# Mutational analysis of an antibody Fv designed against ribosomal protein eS24

The target was small ribosomal subunit protein eS24 from Thermococcus sibiricus: MEIRVIDTKENKLLGRKEIYFEVIHEGEPTPSRADVKGKLVAMLDLNPEATVVQYIRSYFGSHVSEGYAKAYESKERMLYIEPEYVLRREGIIQEQEE

The starting antibody Fv was: VH: QITLKESGPTLVKPTQTLTLTCTFSGFTSTGFSQSVSWIRQPPGKALEWLALINYRNYKHNNPSLKSRLTVTKDTSKNQVVLTMTNMDPVDTATYYCARGQGPPYLPYWGQGTLVTVSS VL: DIQMTQSPSSLSTSVGDRVTITCRASQGIENLLAWYQQKPGKAPKLLIYEAFSLESGVASRFSGSGSGTDFTFTISSLQPEDVATYFCQQAYDFHETFGQGTKLEIK

The two are predicted to dock like this:
């Protein structure tokens, strides 16, 4: 898969970068959030412990998916801001703790 | 500074085809843009989404109007064109183009253009 | 389609009052909801995205909360310039569905 960053927005109030990107996955199924996160972190030199991928969306029949990720300045900031369900989905907190 | 402006006729007769152009500028690099959406608002009424097109030419139309709507893009002119067939007086509205920051949030809107459909 | 239902449809209150507007989605939309302000004769202005994130240049008296299906928009202390119609919009799918709006007036 190939990732292309479309736009980046700095949210200084929340202490995060809001990253809009696409995933080009010709001949492949839509990649996982974990695989996408790993590649984004490496490409943009992000903190993997403070980065979440909110969504990856494919149009029907498309080889390109649109994605949204948030990279916080610290893990502590992320844990304070992000909704619990996002953190649980990302595996940062355990689902049984609900 | 990102700007959008709608242009086209302000008066259309019933059954005619409406063509509106959204011209945008101030985008960063490469001629790419996220998505451009068309939204209309009849006088005193709620906003109604019409169509969206992204920089890869992916298109999505309001299902209730999809047979009447065509959206196209000319990247070299920074323009998106909406075509709506078989206009009726109920289609009288202010028509907006808006730009998404990743679909579907709309931080940038044109000023809007009122299109009146009457004999 | 995801339906967005706002409440109340109109509201009249005093300068300095706390204003609360609610929006309900017909299905779960996570926190992918935006709030817009529209003044008469003007295009809508994005105030809040992702349920609670303030757009750049938006006053801190505006706030949002919620996730799933139930969302709340709050003005902590109403100012005269806040007279407008307010709309929610789901950002969960590409069908950019809007609520029917809440007209806010000052007594």
């Amino acid at each position: 898969m190939e990732i292309r960053v479309i736009d980046t927005k700095e949210n200084k109030l929340l202490g995060r970068k809001e990253i809009y990107f696409e995933v080009i996955h010709e001949g492949e199924p839509t990649p996982s959030r974990a695989d996408v996160k790993g590649k984004l972190v490496a490409m943009l030199d992000l903190n993997p412990e403070a980065t979440v991928v909110q969504y990856i969306r494919s149009y029907f029949g498309s080889h390109v998916s649109e994605g949204y990720a948030k990279a916080y300045e610290s893990k502590e900031r992320m844990l304070y801001i992000e909704p619990e369900y996002v953190l649980r989905r990302e595996g940062i907190i355990q689902e049984q703790e609900e | 500074q990102i700007t959008l402006k709608e242009s086209g006729p302000t008066l259309v007769k019933p059954t005619q085809t409406l063509t509106l152009t959204c011209t945008f500028s101030g985008f960063t690099s490469t001629g790419f843009s996220q998505s451009v959406s068309w939204i209309r608002q009849p006088p005193g009424k709620a906003l109604e989404w019409l169509a969206l097109i992204n920089y890869r030419n992916y298109k999505h139309n309001n299902p209730s109007l999809k047979s009447r709507l065509t959206v196209t893009k000319d990247t070299s002119k920074n323009q998106v064109v909406l075509t709506m067939t078989n206009m009726d007086p109920v289609d009288t509205a202010t028509y907006y183009c808006a730009r998404g920051q990743g679909p579907p949030y709309l931080p940038y809107w044109g000023q809007g253009t009122l299109v009146t459909v009457s004999s | 389609d995801i339906q967005m239902t706002q409440s109340p449809s109109s509201l009249s209150t005093s300068v300095g009052d706390r204003v609360t507007i609610t929006c309900r989605a017909s299905q779960g939309i996570e926190n992918l909801l935006a709030w817009y302000q529209q003044k008469p004769g003007k295009a809508p202005k994005l105030l809040i995205y992702e349920a609670f994130s303030l757009e750049s240049g938006v006053a801190s008296r505006f706030s949002g909360s919620g996730s799933g299906t139930d969302f709340t928009f709050t003005i902590s202390s109403l100012q005269p310039e806040d007279v407008a119609t307010y709309f929610c919009q789901q950002a969960y799918d590409f069908h950019e569905t809007f609520g029917q709006g809440t007209k806010l007036e000052i007594k």

The modelled site spanned the target's strands, the loop carrying Y59, and a helical patch around Y85. Binder residues are labelled HC (heavy chain) or LC (light chain) and numbered sequentially along each chain; unlabelled residues belong to the target. All structures and outcomes were computed, and none was confirmed by experiment.

## 1. LC Y92→D

LC Y92, in CDR-L3, hydrogen-bonded to target R57 through its backbone. Against the starting design, predicted binding was a tie, and tyrosine stayed. Aspartate kept that bond and added a salt bridge to R57, whose benefit may have been offset by the cost of desolvating the charges.

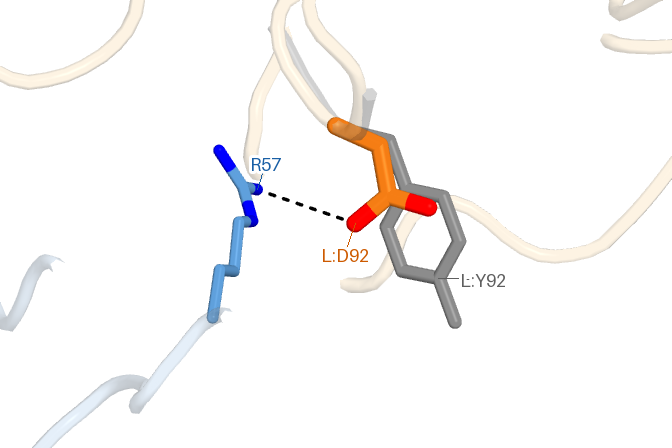
LC Y92→D beside target R57, with the old side chain gray, the new one orange and the target blue. Throughout, dashed lines are the polar contacts of just the one model drawn; the discussion ignores those that don't recur across predictions.

## 2. LC S53→V

LC S53, in CDR-L2, hydrogen-bonded to target R16. The prediction read as a gain in affinity, making this the best design so far. Valine gave up the bond and rested against L14, suggesting that nonpolar contact was worth more beside this loop.

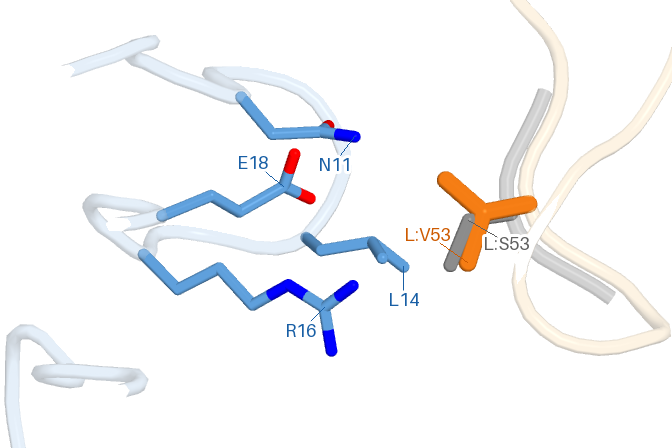
LC S53→V with target N11, L14, R16 and E18.

## 3. HC S33→A

HC S33, in CDR-H1, had no consistent target contact. The modelled hold was neither tighter nor looser, and the mutant was set aside. Alanine likewise found no partner, so the hydroxyl appeared dispensable.

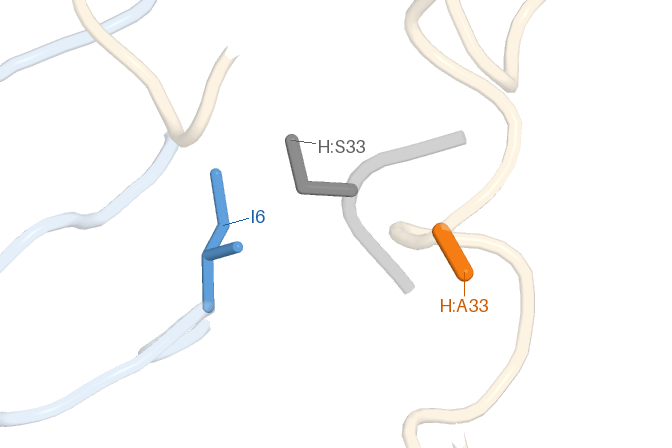
HC S33→A near target I6.

## 4. HC H60→E

HC H60, in CDR-H2, lay against target Y59. In predicted binding, a slight advantage went to the mutant, which was carried forward. Glutamate packed against the same ring and formed no salt bridge, leaving the gain unexplained by the contacts.

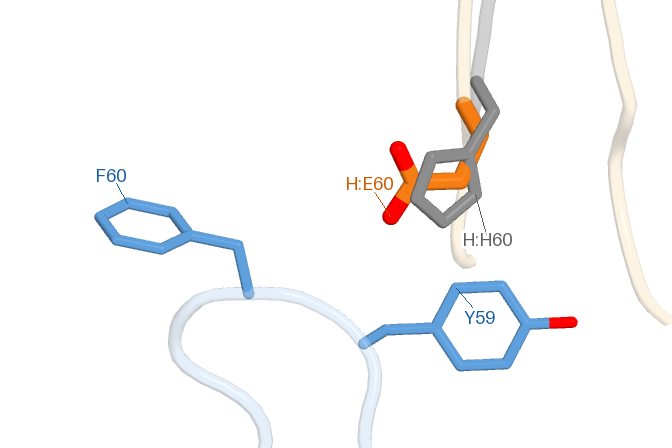
HC H60→E with target Y59 and F60.

## 5. LC E50→D

LC E50, in CDR-L2, formed salt bridges with target R16 and K70 and a hydrogen bond with Y68, close to the like-charged E82. The computed result was probably a loss in affinity, so glutamate remained. Aspartate retained R16 and Y68 but lost K70 and sat near E18. It was perhaps too short to span the basic residues.

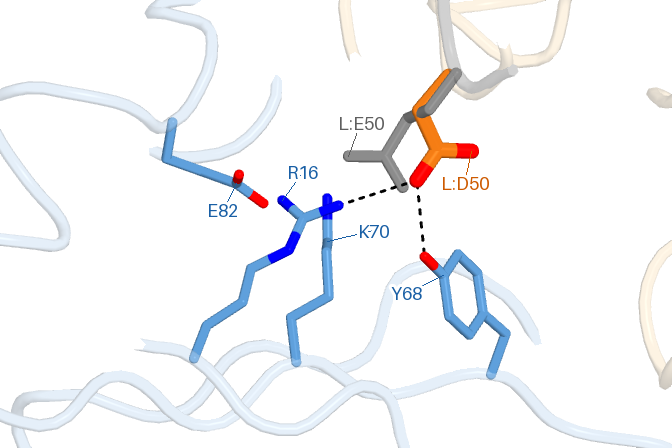
LC E50→D with target R16, Y68, K70 and E82.

## 6. HC Q101→P

HC Q101, in CDR-H3, hydrogen-bonded to target D7. The predicted hold became slightly tighter, and the mutation was kept. Proline instead packed against Y20, whose aromatic face plausibly suited its nonpolar ring; it may also have stiffened the loop.

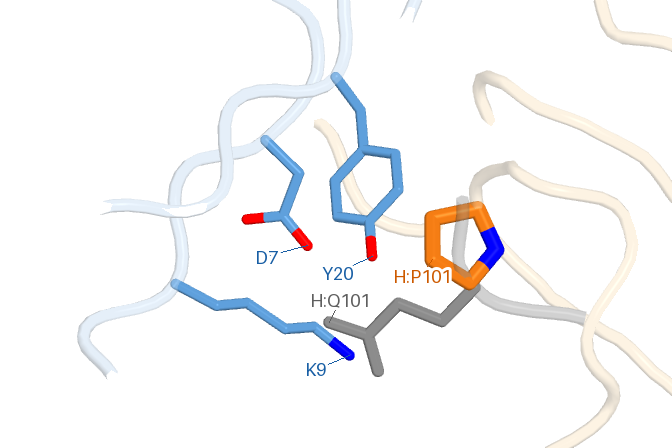
HC Q101→P with target D7, K9 and Y20.

## 7. HC Q34→L

HC Q34, in CDR-H1, leaned on target I6. The mutant tied with the best design so far in predicted binding and was not retained. Despite being more hydrophobic, leucine made no lasting contact, implying that touching I6 contributed little.

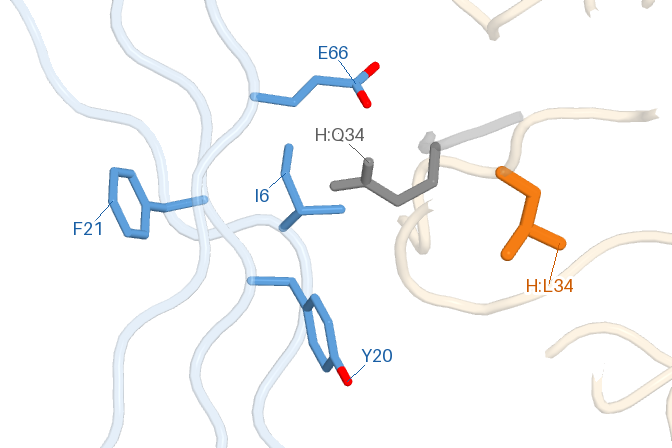
HC Q34→L with target I6, Y20, F21 and E66.

## 8. HC N54→V

HC N54, in CDR-H2, packed against target Y59 and hydrogen-bonded to E66. The prediction indicated a loss in affinity, and asparagine stayed. Valine still touched Y59 but could not bond to E66, while HC L52 and HC E60 lost contact with Y59. The amide probably helped seat this loop.

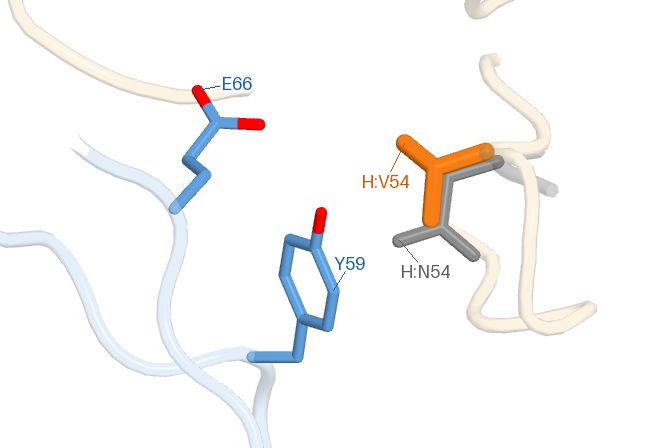
HC N54→V with target Y59 and E66.

## 9. HC S33→V

HC S33 still lacked a regular partner on the target. The mutation neither tightened nor loosened the modelled hold and was dropped. Valine also stayed unengaged, and new contacts from HC T28 and HC S29 to D7 brought no evident benefit.

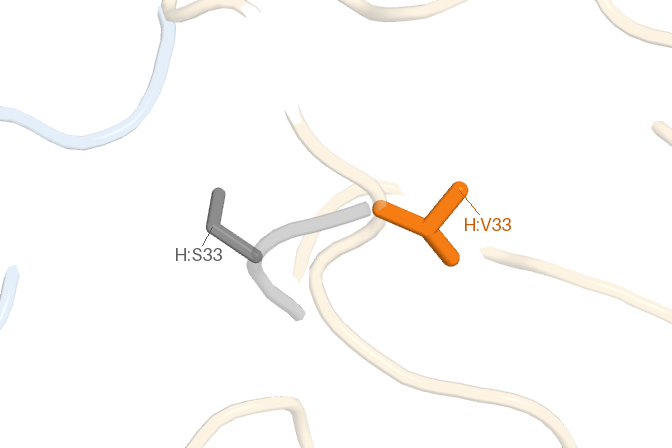
HC S33→V, with the old binder superimposed on the new pose and no target residue near enough to draw.

## 10. HC P103→M

HC P103, in CDR-H3, only grazed target Y20, Y55 and R57. Predicted binding came out level, so proline remained. Methionine reached in among Y20, Y55 and Y68, but the added packing may have been cancelled by greater flexibility.

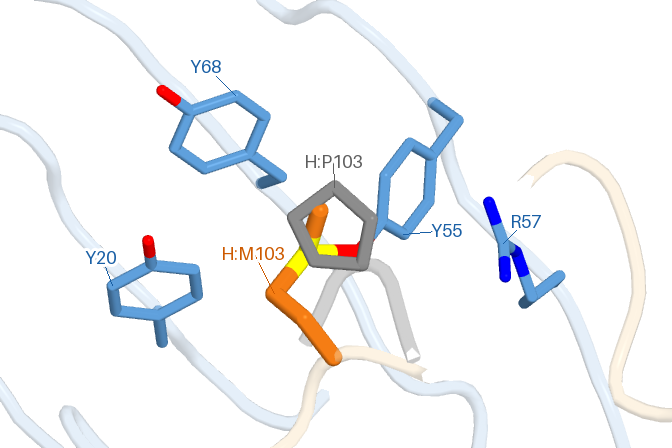
HC P103→M with target Y20, Y55, R57 and Y68.

## 11. HC S33→A / LC N31→H

HC S33 made no persistent contact, while LC N31, in CDR-L1, hydrogen-bonded to target Q54. The pair gave a computed gain in affinity, and both mutations were carried forward. Alanine remained unengaged, whereas histidine packed against P83 and Y85 and made side-chain and backbone hydrogen bonds with Y85. These contacts pointed to histidine, although this mutant alone could not separate the mutations.

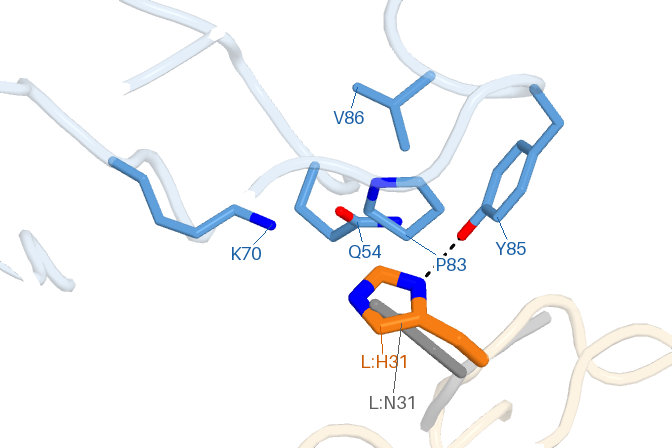
LC N31→H with target Q54, K70, P83, Y85 and V86.

## 12. LC H31→N

This reversion removed the ring lying against target P83 and Y85 while leaving HC A33 in place. The predicted hold was looser, so histidine was retained and could be credited with the preceding gain. Asparagine hydrogen-bonded to Q54 and Y85, suggesting that histidine's advantage lay in ring packing more than in hydrogen bonding.

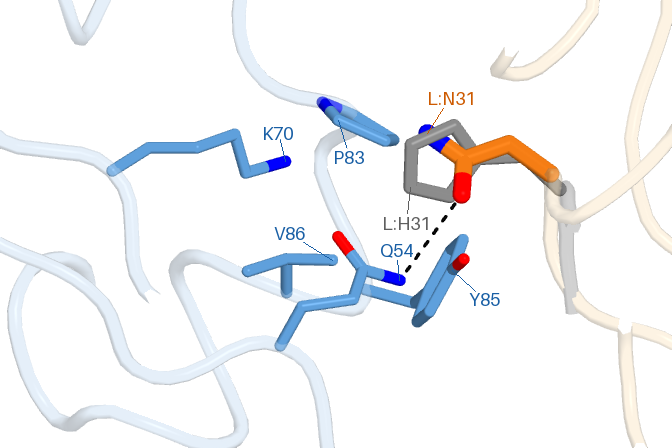
LC H31→N with target Q54, K70, P83, Y85 and V86.

## 13. HC P104→K

HC P104, in CDR-H3, lightly brushed target Y55 and R57. Neither design had the advantage in predicted binding, and proline stayed. Lysine formed a salt bridge with E66, perhaps only repaying the cost of ordering a long, charged side chain.

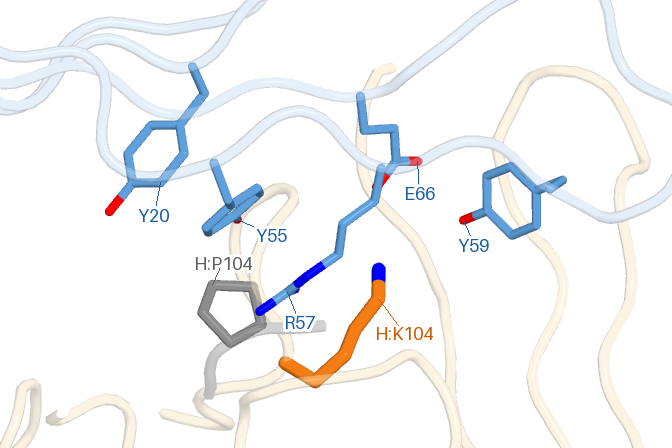
HC P104→K with target Y20, Y55, R57, Y59 and E66.

## 14. LC Y49→T

LC Y49, a framework residue, hydrogen-bonded to target K9, N11 and E18 and packed against E18. The prediction was a large loss in affinity, and the mutant was rejected. Threonine made no stable contact, and the salt bridge from LC E55 to K9 also disappeared. Reaching this polar cluster apparently required tyrosine's length as well as a hydroxyl.

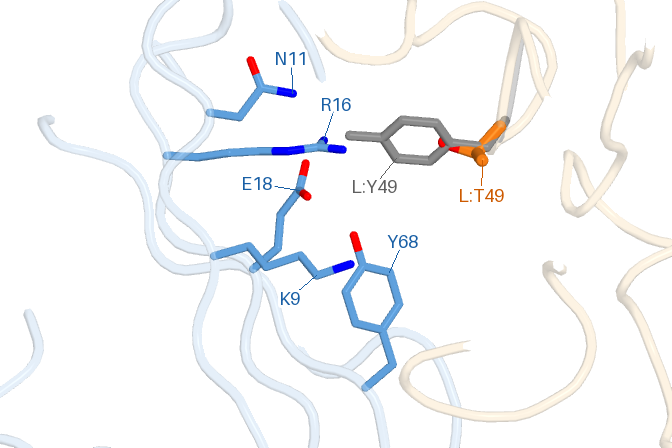
LC Y49→T with target K9, N11, R16, E18 and Y68.

## 15. HC P101→M / LC V53→E

HC P101 rested on target Y20, and LC V53 on L14. The modelled hold became far looser, and neither mutation was kept. No reliable binding geometry emerged, so new contacts could not be assigned. A charge beside L14 or a more mobile CDR-H3 could have been responsible.

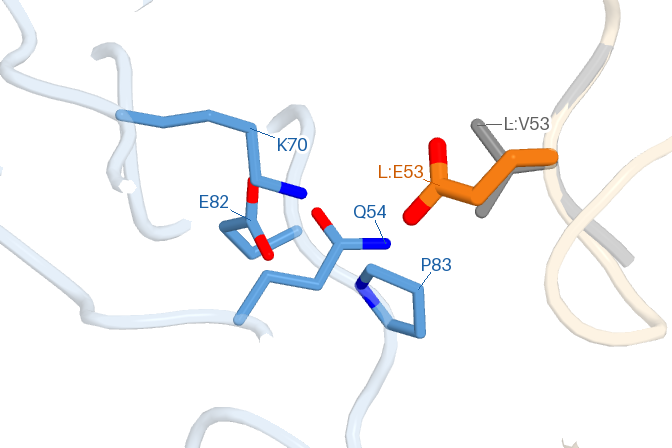
LC V53→E with target Q54, K70, E82 and P83, the old binder superimposed on the new pose.

## 16. LC H31→G / LC V53→T

LC H31 engaged target P83 and Y85, while LC V53 touched L14. Predicted binding favored the best design so far by a wide margin, and it stood. The mutant could not be placed on the target with confidence. Glycine removed the ring and threonine introduced a hydroxyl at a nonpolar contact, but their separate effects were unresolved.

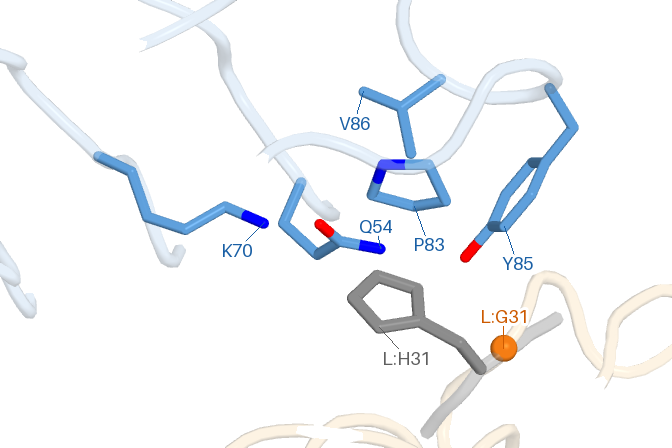
LC H31→G with target Q54, K70, P83, Y85 and V86.

## 17. LC Y92→T

LC Y92 held target R57 by a backbone hydrogen bond. The prediction showed no real difference in affinity, and tyrosine was kept. Threonine preserved the bond, as aspartate had, consistent with a contact largely indifferent to the side chain.

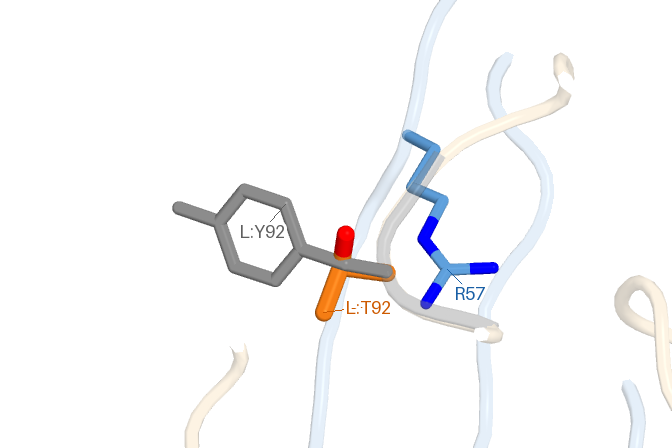
LC Y92→T beside target R57.

## 18. HC Y58→I

HC Y58, in CDR-H2, lay across target Y59, S62 and V64. The expected hold was no tighter or looser, and the mutation was not adopted. Isoleucine touched only Y59, suggesting that the broader packing was dispensable or was compensated by new contacts elsewhere.

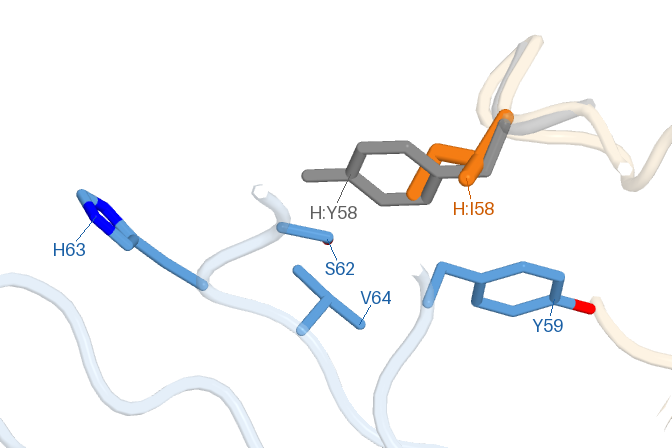
HC Y58→I with target Y59, S62, H63 and V64.

## The final design and the target's preferences

The best design overall was mutant 11, which carried HC S33→A / HC H60→E / HC Q101→P / LC N31→H / LC S53→V and was predicted to bind far better than the starting Fv.

Its sequence was: VH: QITLKESGPTLVKPTQTLTLTCTFSGFTSTGFAQSVSWIRQPPGKALEWLALINYRNYKENNPSLKSRLTVTKDTSKNQVVLTMTNMDPVDTATYYCARGPGPPYLPYWGQGTLVTVSS VL: DIQMTQSPSSLSTSVGDRVTITCRASQGIEHLLAWYQQKPGKAPKLLIYEAFVLESGVASRFSGSGSGTDFTFTISSLQPEDVATYFCQQAYDFHETFGQGTKLEIK

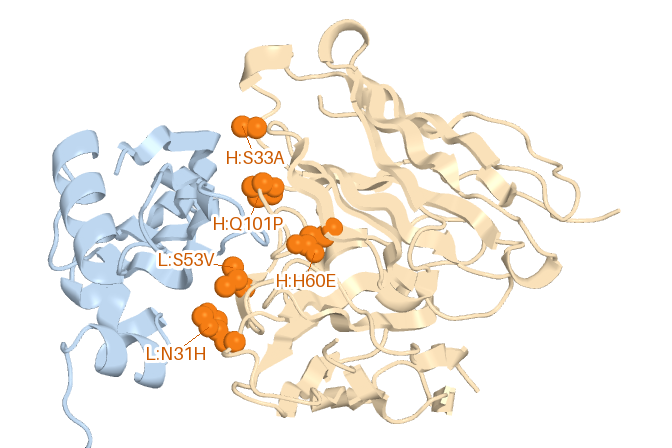
The final complex, with the target pale blue, the binder pale orange and side chains differing from the start as orange spheres.

On the light chain, the predictions favored tyrosine at LC 49 to reach target K9, N11 and E18, histidine at LC 31 against P83 and Y85, and nonpolar valine at LC 53 beside L14. They probably also favored glutamate's length at LC 50, between R16 and K70. On the heavy chain, they favored an amide at HC 54 to bond with E66 and, slightly, glutamate at HC 60 by Y59 and proline at HC 101 against Y20.

HC 33, 34, 58, 103 and 104 and LC 92 tolerated the substitutions tried, but even added salt bridges or packing there brought no predicted gain. The changes to avoid, by these predictions, were shortening LC Y49 and probably LC E50, removing the amide of HC N54 or the ring of LC H31, and either double mutation that made LC 53 polar.